# Reading a minibinder's interface with a MarR regulator

An arginine on the target's surface faces a cluster of acidic side chains from the binder, marking one end of the site. The target is a MarR-family DNA-binding transcriptional regulator from Cytophagales, and the binder is an 82-residue minibinder. Every structure and change in binding described here comes from a computational model, and none has been measured.

Target sequence: MEMQLVNEYHRLIKNLHMTDGYIFNYFGQKLAPFDLSVQQYITLRRLSEVYPSSLTAGELKEKMTDVNSDMTRLTDRLVAKNLIVREVDPQNRRRVNLRLTEESYRFVETVAIEFKNFESIVSHLTDDEVRTMNTLLEKIRNR

Starting binder: DRRGSPRFRELERENARFLRSYLEEHGVDFDEEELDELEFDDMDDIQFFTLRLMERNPGIDPDVFYELNYILSLMRYAMRQV

Backbone model:
Amino acid sequence: MEMQLVNEYHRLIKNLHMTDGYIFNYFGQKLAPFDLSVQQYITLRRLSEVYPSSLTAGELKEKMTDVNSDMTRLTDRLVAKNLIVREVDPQNRRRVNLRLTEESYRFVETVAIEFKNFESIVSHLTDDEVRTMNTLLEKIRNR
Amino acid sequence: DRRGSPRFRELERENARFLRSYLEEHGVDFDEEELDELEFDDMDDIQFFTLRLMERNPGIDPDVFYELNYILSLMRYAMRQV
Repeated sequence: MEMQLVNEYHRLIKNLHMTDGYIFNYFGQKLAPFDLSVQQYITLRRLSEVYPSSLTAGELKEKMTDVNSDMTRLTDRLVAKNLIVREVDPQNRRRVNLRLTEESYRFVETVAIEFKNFESIVSHLTDDEVRTMNTLLEKIRNR
Repeated sequence: DRRGSPRFRELERENARFLRSYLEEHGVDFDEEELDELEFDDMDDIQFFTLRLMERNPGIDPDVFYELNYILSLMRYAMRQV
């Protein structure tokens, strides 16, 4: 019995990993028809938030959820797909800006419709359950 | 180039052996070429590889693939430290 109680902490850690995997696969499946990875879509979303303006790779990296993102590979793939363009800053030739095209901005809006109600993945939880979960998850990270 | 280093290539081979063993142990059907081409330090490759596995294996417990995502995330982290 005491071993079973200690195992609940281990079980919690495992459940966090399983839940993260579930959510990642859910969004990946939603993006597959558009030939986008989750990372690619997040990048396009961050650029759409500043469209028609632009961001550097460093600014994009700061806005990503995965701190280990390989921004060079990620942006190279998006340029190859003609979804973003690289522009040299006329005021600083070593600074390269990344921007959506008008066509790709509209494409991102189309994809975003599939995510309009992404909270539905947790909508079977009550408001109190959601607030408690947020509090506990932040407490695990010492917030 | 760390991707060409003996340590990086050795870790790649170790990860591939572990991944194959995991898939075989759980009865997961997989494409040999897709496994051979998987870049363990690339999150896009990992995502598409996992999704293709799930599509090929609709009868397998989804928890197998949720845990696989975690395993692949640890492998990715380790590869990026080399």

That arginine is the target's R73. Binder helix 3 lies along target F24 to Q29 and reaches S37, while helix 4 covers target H17 to N25 and extends to the loop holding D66 and N68. Mutations always refer to the binder. Each candidate is built on, and compared with, the working design, meaning the best so far.

## The S37 loop and the arginine patch

Would F48Q be considered an affinity-maturing change?

Prediction: No, it erodes affinity. F48, on helix 3, rests against target S37, whereas glutamine finds no stable partner. Binder Q47 gains a hydrogen bond to the backbone of target F24, and L51 reaches target N25, but these apparently cannot replace the ring. F48 stays.

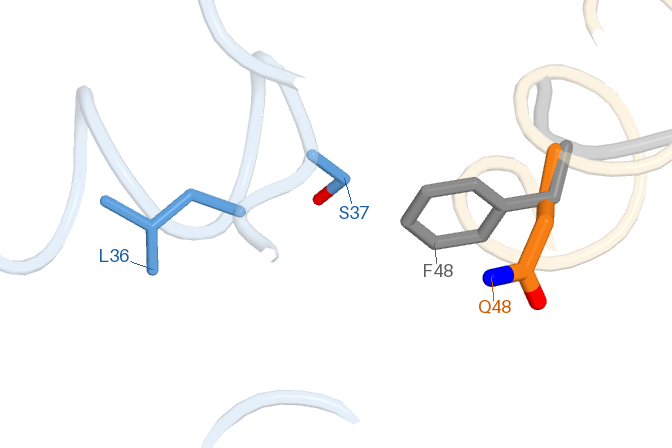
F48Q beside target L36 and S37, with the old side chain in gray, the new one in orange and target residues in blue. These views use one predicted model apiece and draw its polar contacts as dashes; only those that persist from model to model count as bonds in the text.

Does R3E improve the binder's affinity for the target?

Prediction: No, affinity is about steady. R3, in a binder loop, sits near the like charge of target R73, and glutamate turns that pairing into a salt bridge. It may add little because binder E39, D41 and D42 already engage R73. The mutation is not kept.

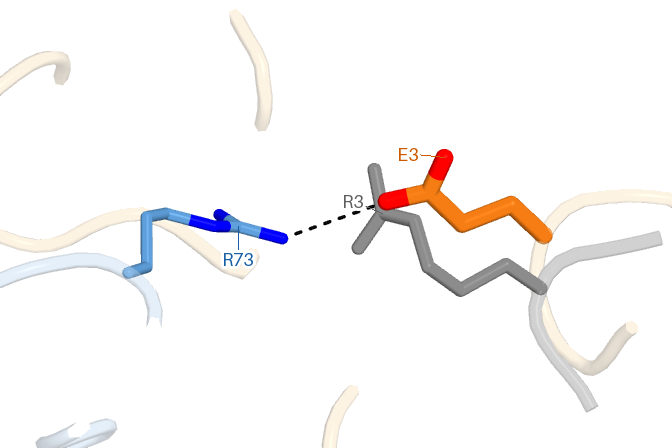
R3E near target R73.

Is the variant with R3E, Q47I, E67M and R76N worth pursuing for binding?

Prediction: No, it binds far worse, and the model cannot place it reliably. In the working design, Q47 on helix 3 touches target F24, S37 and V38 and hydrogen-bonds to the V38 backbone, which an isoleucine side chain cannot do. On helix 4, E67 and R76 form salt bridges with target K14 and D66, and both lose their charge. R3E alone is roughly neutral, so suspicion falls on the others without singling one out.

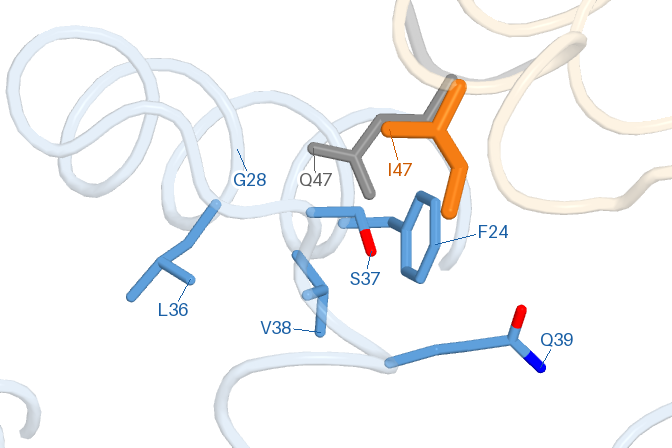
Q47I among target F24, S37 and V38.

In a word or two, what is the binding consequence of D44L?

Prediction: Steep decline, with no dependable bound arrangement. D44, on helix 3, hydrogen-bonds to target S37 and Q40 and forms a salt bridge with R77. Leucine is similar in size but can do neither, so it probably leaves these polar groups unsatisfied. D44 stays.

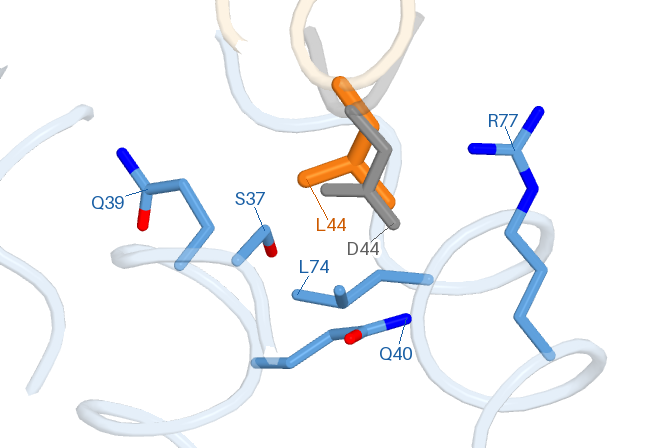
D44L facing target S37, Q40 and R77.

## Along helices 3 and 4

Would D42N, F48V, E67D and R80V together mature affinity?

Prediction: No, they erode it severely, and the binder's position becomes uncertain. D42N neutralizes a loop residue paired with target R73 and R77, and F48V removes the ring at S37. E67D shortens the reach toward target K14, while R80V removes the helix 4 arginine that bonds to the target's N68 backbone. Any of these could contribute.

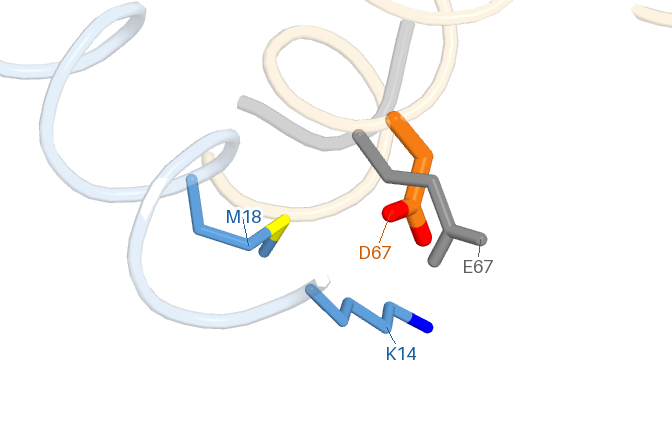
E67D near target K14 and M18.

Does combining M43Q, D45Q, L51V and D63E improve affinity?

Prediction: Yes, affinity improves. On helix 3, M43 lies against target F24 and Q39; glutamine keeps Q39 and trades F24 for a hydrogen bond to target D66. Position 45 only grazes R77 either way. V51 preserves the packing on target G28 and Q29, and E63, on helix 4, stays against M18.

Binder Q47 also gains contact with target G28, and M54 with Q29. The smaller valine may let helix 3 settle closer, though no mutation is isolated. All four enter the working design.

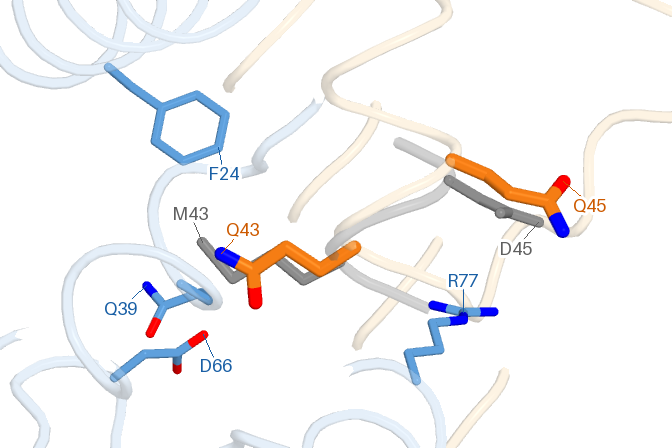
M43Q and D45Q with target F24, Q39, D66 and R77.

Is F48Q worth pursuing on this new background?

Prediction: No, it binds far worse. F48 now covers target L36 as well as S37, while glutamine merely brushes that loop. Neighboring Q47 bonds to the target's F24 backbone but loses S37. A flexible amide seems a poor substitute for a broad, flat ring, and F48 stays.

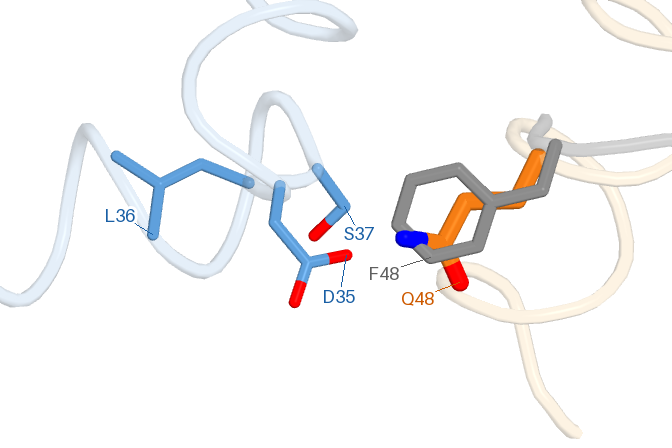
F48Q against target D35, L36 and S37.

Briefly, what do D42N, F48W, M54R and R76K do to binding?

Prediction: Sharp decline, and no trustworthy complex emerges. D42 gives up the charge it offers target R73 and R77, and a larger ring replaces F48. M54, on helix 3 against target N25 and Q29, becomes charged. Lysine keeps the charge of R76 but has fewer hydrogen-bond donors for target D66 and N68. Their separate effects are unknown.

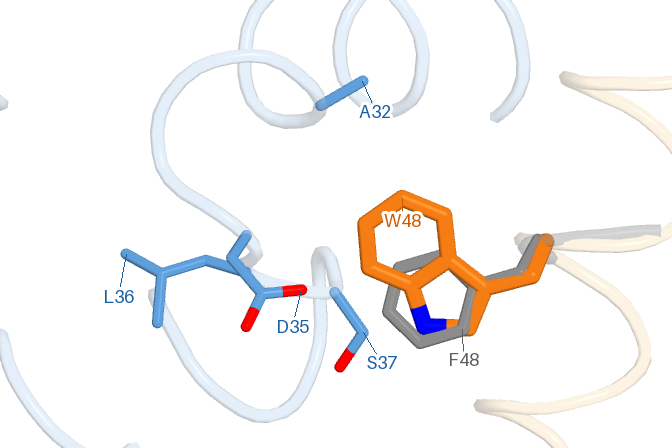
F48W near target A32, D35, L36 and S37.

## The M18 to N25 face and its neighbors

Would F65Y with Y66I count as affinity maturation?

Prediction: No, affinity erodes substantially. On helix 4, F65 hydrogen-bonds to target N25 through its backbone, and tyrosine also bonds to N25 while packing against it. However, Y66 spans target M18, G21 and Y22, and isoleucine reaches only M18. Binder M54 loses its contacts, and the E67 salt bridge to target K14 disappears. These losses plausibly outweigh the additions, which include Q43 touching target F24. Neither mutation is kept.

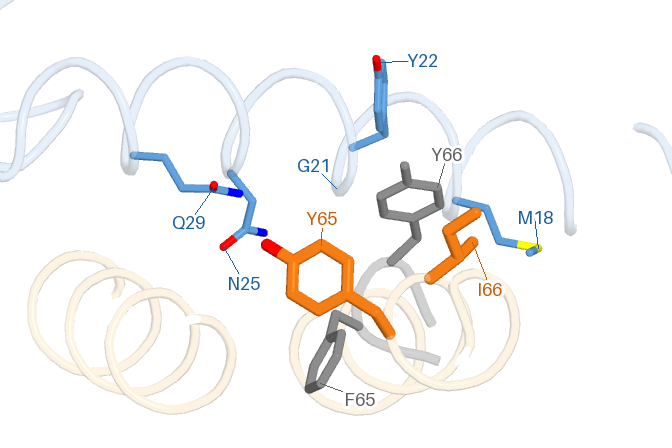
Y66I and F65Y over target M18, G21, Y22 and N25.

Does Y66E on its own improve affinity?

Prediction: Yes, affinity improves. Glutamate still spans target M18, G21 and Y22, so an aromatic ring is not required. Its unbranched stem may suit the shallow surface at G21 while leaving the charge exposed to water. The contacts do not really explain the gain, since binder Q43 loses target Q39 and R76 loses its bonds to target D66 and N68. E66 joins the working design.

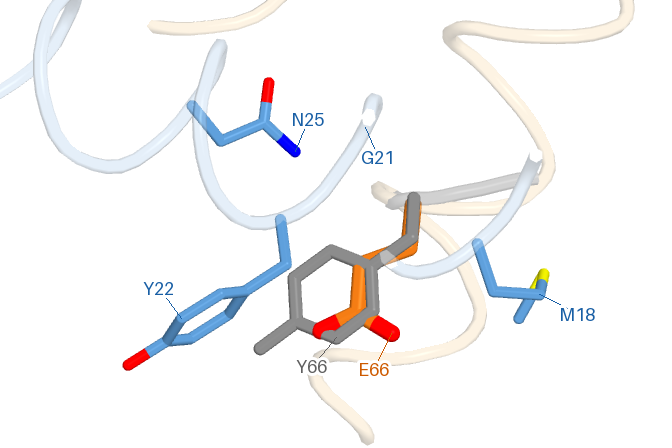
Y66E beside target M18, G21, Y22 and N25.

Is the Q47M and F48N variant worth pursuing for binding?

Prediction: No, it binds much worse. Methionine keeps only target F24, giving up G28, S37 and the bond to the V38 backbone. F48 by now covers target D35, L36 and S37, but asparagine touches S37 alone. Binder D44 packs less well, and F65 loses its bond to target N25. Although Q43 and R76 gain contacts with target D66, the weakened grip around S37 probably dominates.

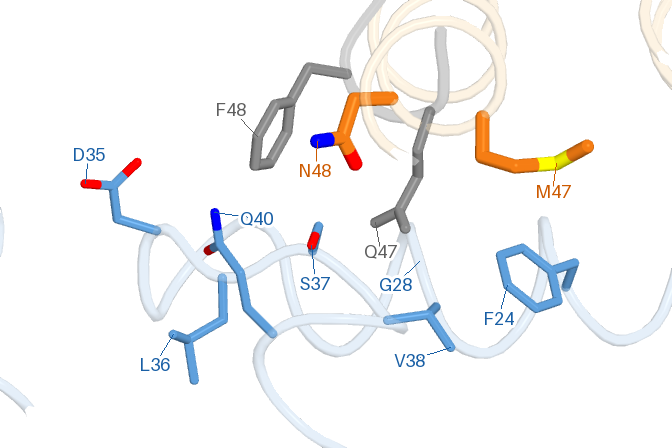
Q47M and F48N with target F24, G28, D35, L36, S37 and V38.

What follows for binding from E63L and N69G?

Prediction: Decline. E63 lies against target M18, which leucine hardly reaches despite being hydrophobic. N69, on helix 4, packs on target G21 and hydrogen-bonds to its backbone and to N25. Glycine offers none of this and may also loosen the helix. That loss is a plausible cause, but the two mutations are not separated, and both are dropped.

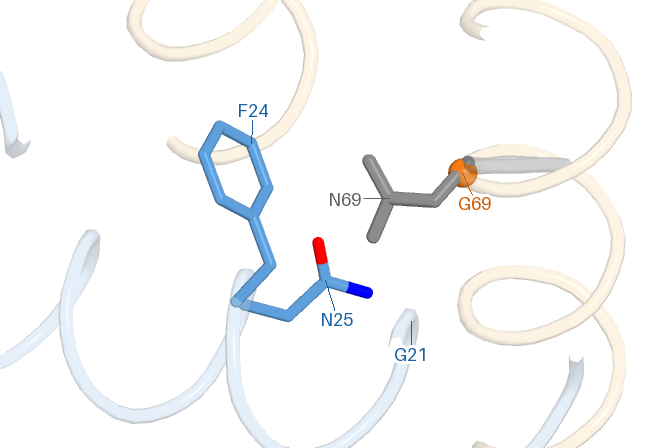
N69G opposite target G21, F24 and N25.

Would E67V be an affinity-maturing change?

Prediction: No, it erodes affinity. Both glutamate and valine touch target M18, and binder Q47 even gains packing on V38, so the contacts leave the result unexplained. Valine's weaker preference for helices, or the loss of negative charge near target K14, could matter. E67 stays.

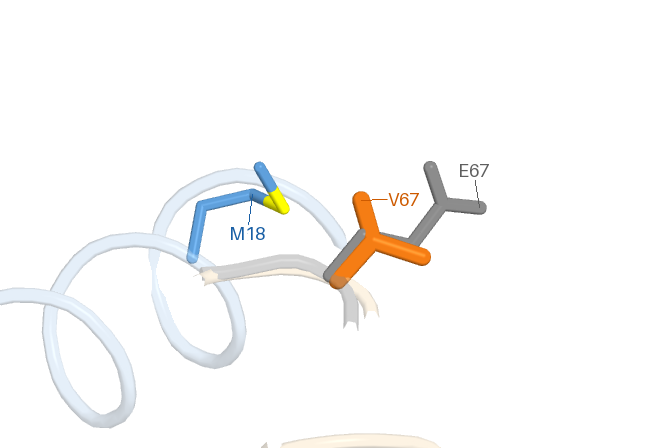
E67V next to target M18.

## Across the site, from R73 to N25

Do D41Y, F48N, V51S and F65Q improve affinity?

Prediction: No, affinity drops heavily, and the model finds no convincing way to seat the binder. Tyrosine cannot reproduce the salt bridge from loop residue D41 to target R73. Small polar groups replace F48 at the S37 loop and V51 at target G28 and Q29. F65 bonds through its backbone, so its replacement could act indirectly. The blame cannot be divided.

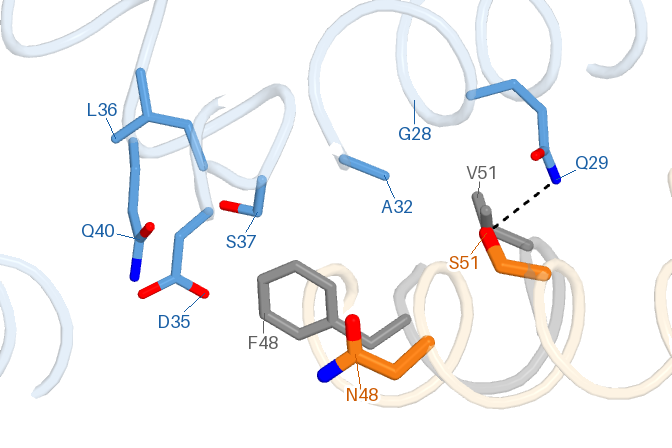
F48N and V51S near target G28, Q29, D35, L36 and S37.

Is a candidate carrying R3Q, D44E, E66I and E67L worth pursuing?

Prediction: No, it binds worse. Q3 removes the like charge near target R73 and scarcely touches it. E44 retains the bonds to target S37, Q40 and R77. I66 keeps target M18 and Y22 but misses G21, and L67 stays on M18. Elsewhere, binder Q47 loses G28 and E63 loses M18, while R76 regains the N68 backbone. Isoleucine at 66 again covers less of the helix, which may contribute, though it is never tested alone.

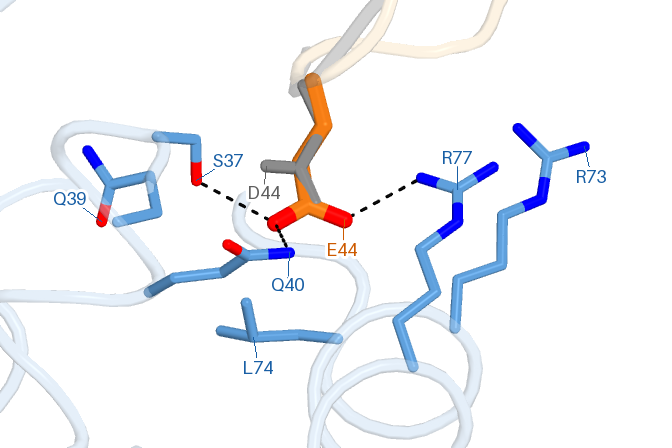
D44E with target S37, Q40, R73 and R77.

How would you sum up the effect of M54S, F65Y, E67K and R80Y on binding?

Prediction: Major decline. S54 exchanges methionine's packing on target N25 and Q29 for a hydrogen bond to Q29. Y65 makes no lasting contact, and binder N69 also loses its bond to N25. K67 still touches target M18 but reverses the charge, while Y80 leans on N68 without arginine's backbone bond. Binder Q43 and Q47 gain contacts, yet the losses around N25 may count for more.

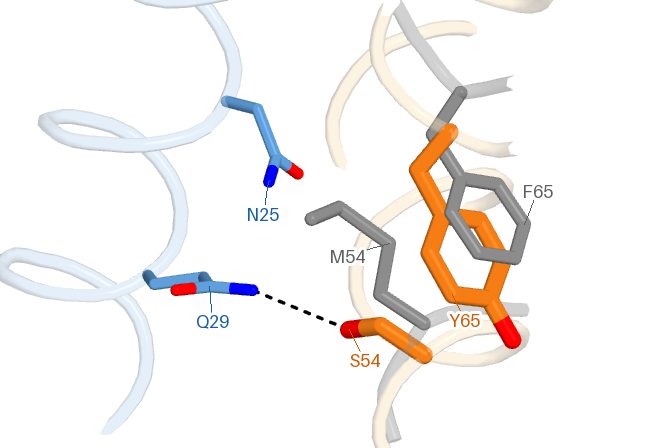
M54S and F65Y beside target N25 and Q29.

Would F48W alone mature affinity?

Prediction: No, it erodes affinity. Tryptophan is larger but touches only target S37, where phenylalanine also covers D35 and L36. Added contacts from binder D42 to target R73 and from R76 to target D66 do not rescue it. Shape appears to matter more than bulk or aromaticity, so F48 stays.

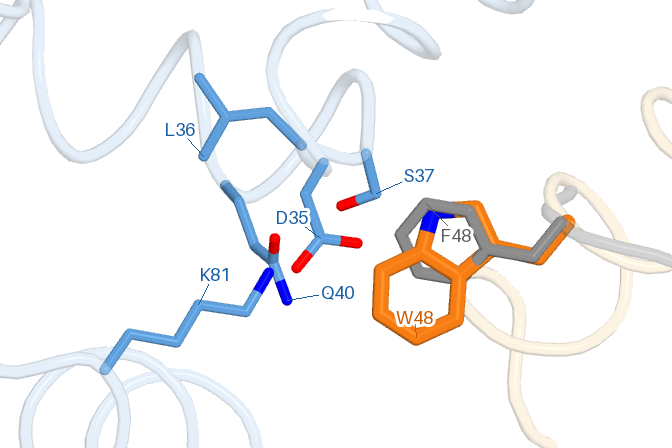
F48W against target D35, L36 and S37.

Do T50I and L72F together improve affinity?

Prediction: Yes, affinity improves. Position 50, on helix 3, only skims target N25 before and after, and position 72, on helix 4, has no consistent target contact. The visible gain is binder Q47 packing against target V38. The more hydrophobic side chains might steady the binder's own helices, but direct contacts say little about the result. Both mutations are kept.

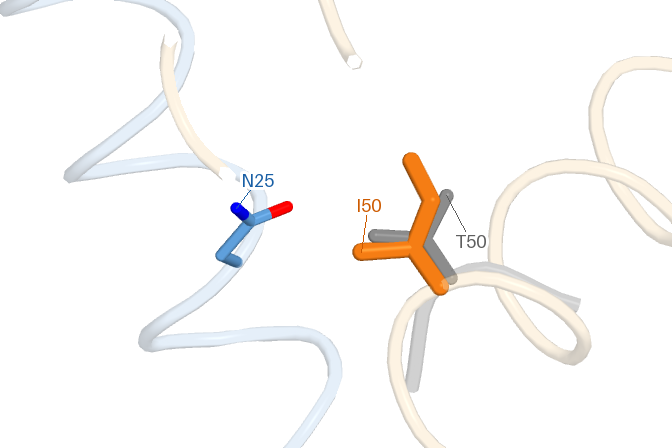
T50I near target N25.

## The assembled interface

The best design carries M43Q, D45Q, T50I, L51V, D63E, Y66E and L72F. It is predicted to bind far better than the starting binder, and the model is confident in its interface.

Best design: DRRGSPRFRELERENARFLRSYLEEHGVDFDEEELDELEFDDQDQIQFFIVRLMERNPGIDPEVFEELNYIFSLMRYAMRQV

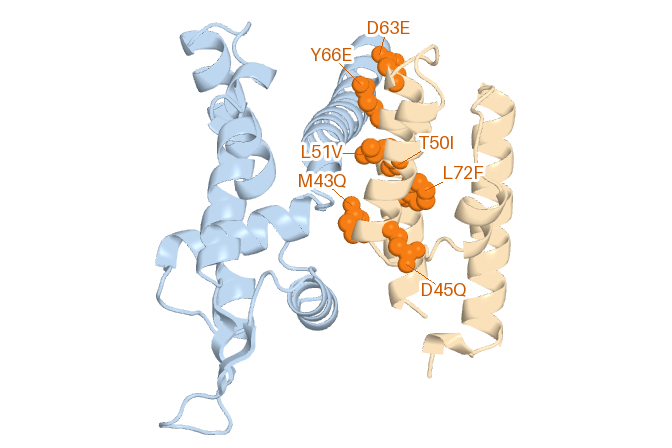
The whole final complex, with the target in pale blue, the binder in pale orange and side chains that differ from the start as orange spheres.

## What this target wants

Around target S37, the predictions favor an acid at binder position 44 to engage S37, Q40 and R77, and phenylalanine at 48 to cover the loop. Glutamine at 47 supplies packing and a bond to the V38 backbone, though its replacements appear only in combinations. Binder E39, D41 and D42 complement target R73, and a further acid at 3 brings no clear predicted benefit.

Along the target's H17 to Q29 helix, the favored design uses compact V51 and flexible M54 for packing, N69 for hydrogen bonding to N25, and glutamates at 63, 66 and 67 against M18. Binder Y70 covers H17, R80 bonds to the N68 backbone, and the hydrophobic pair I50 and F72 may help indirectly.

The predictions argue against leucine at 44, glutamine or tryptophan at 48, and valine at 67. Less directly, they discourage combinations that strip acids from the arginine patch or remove contacts with G21 and N25.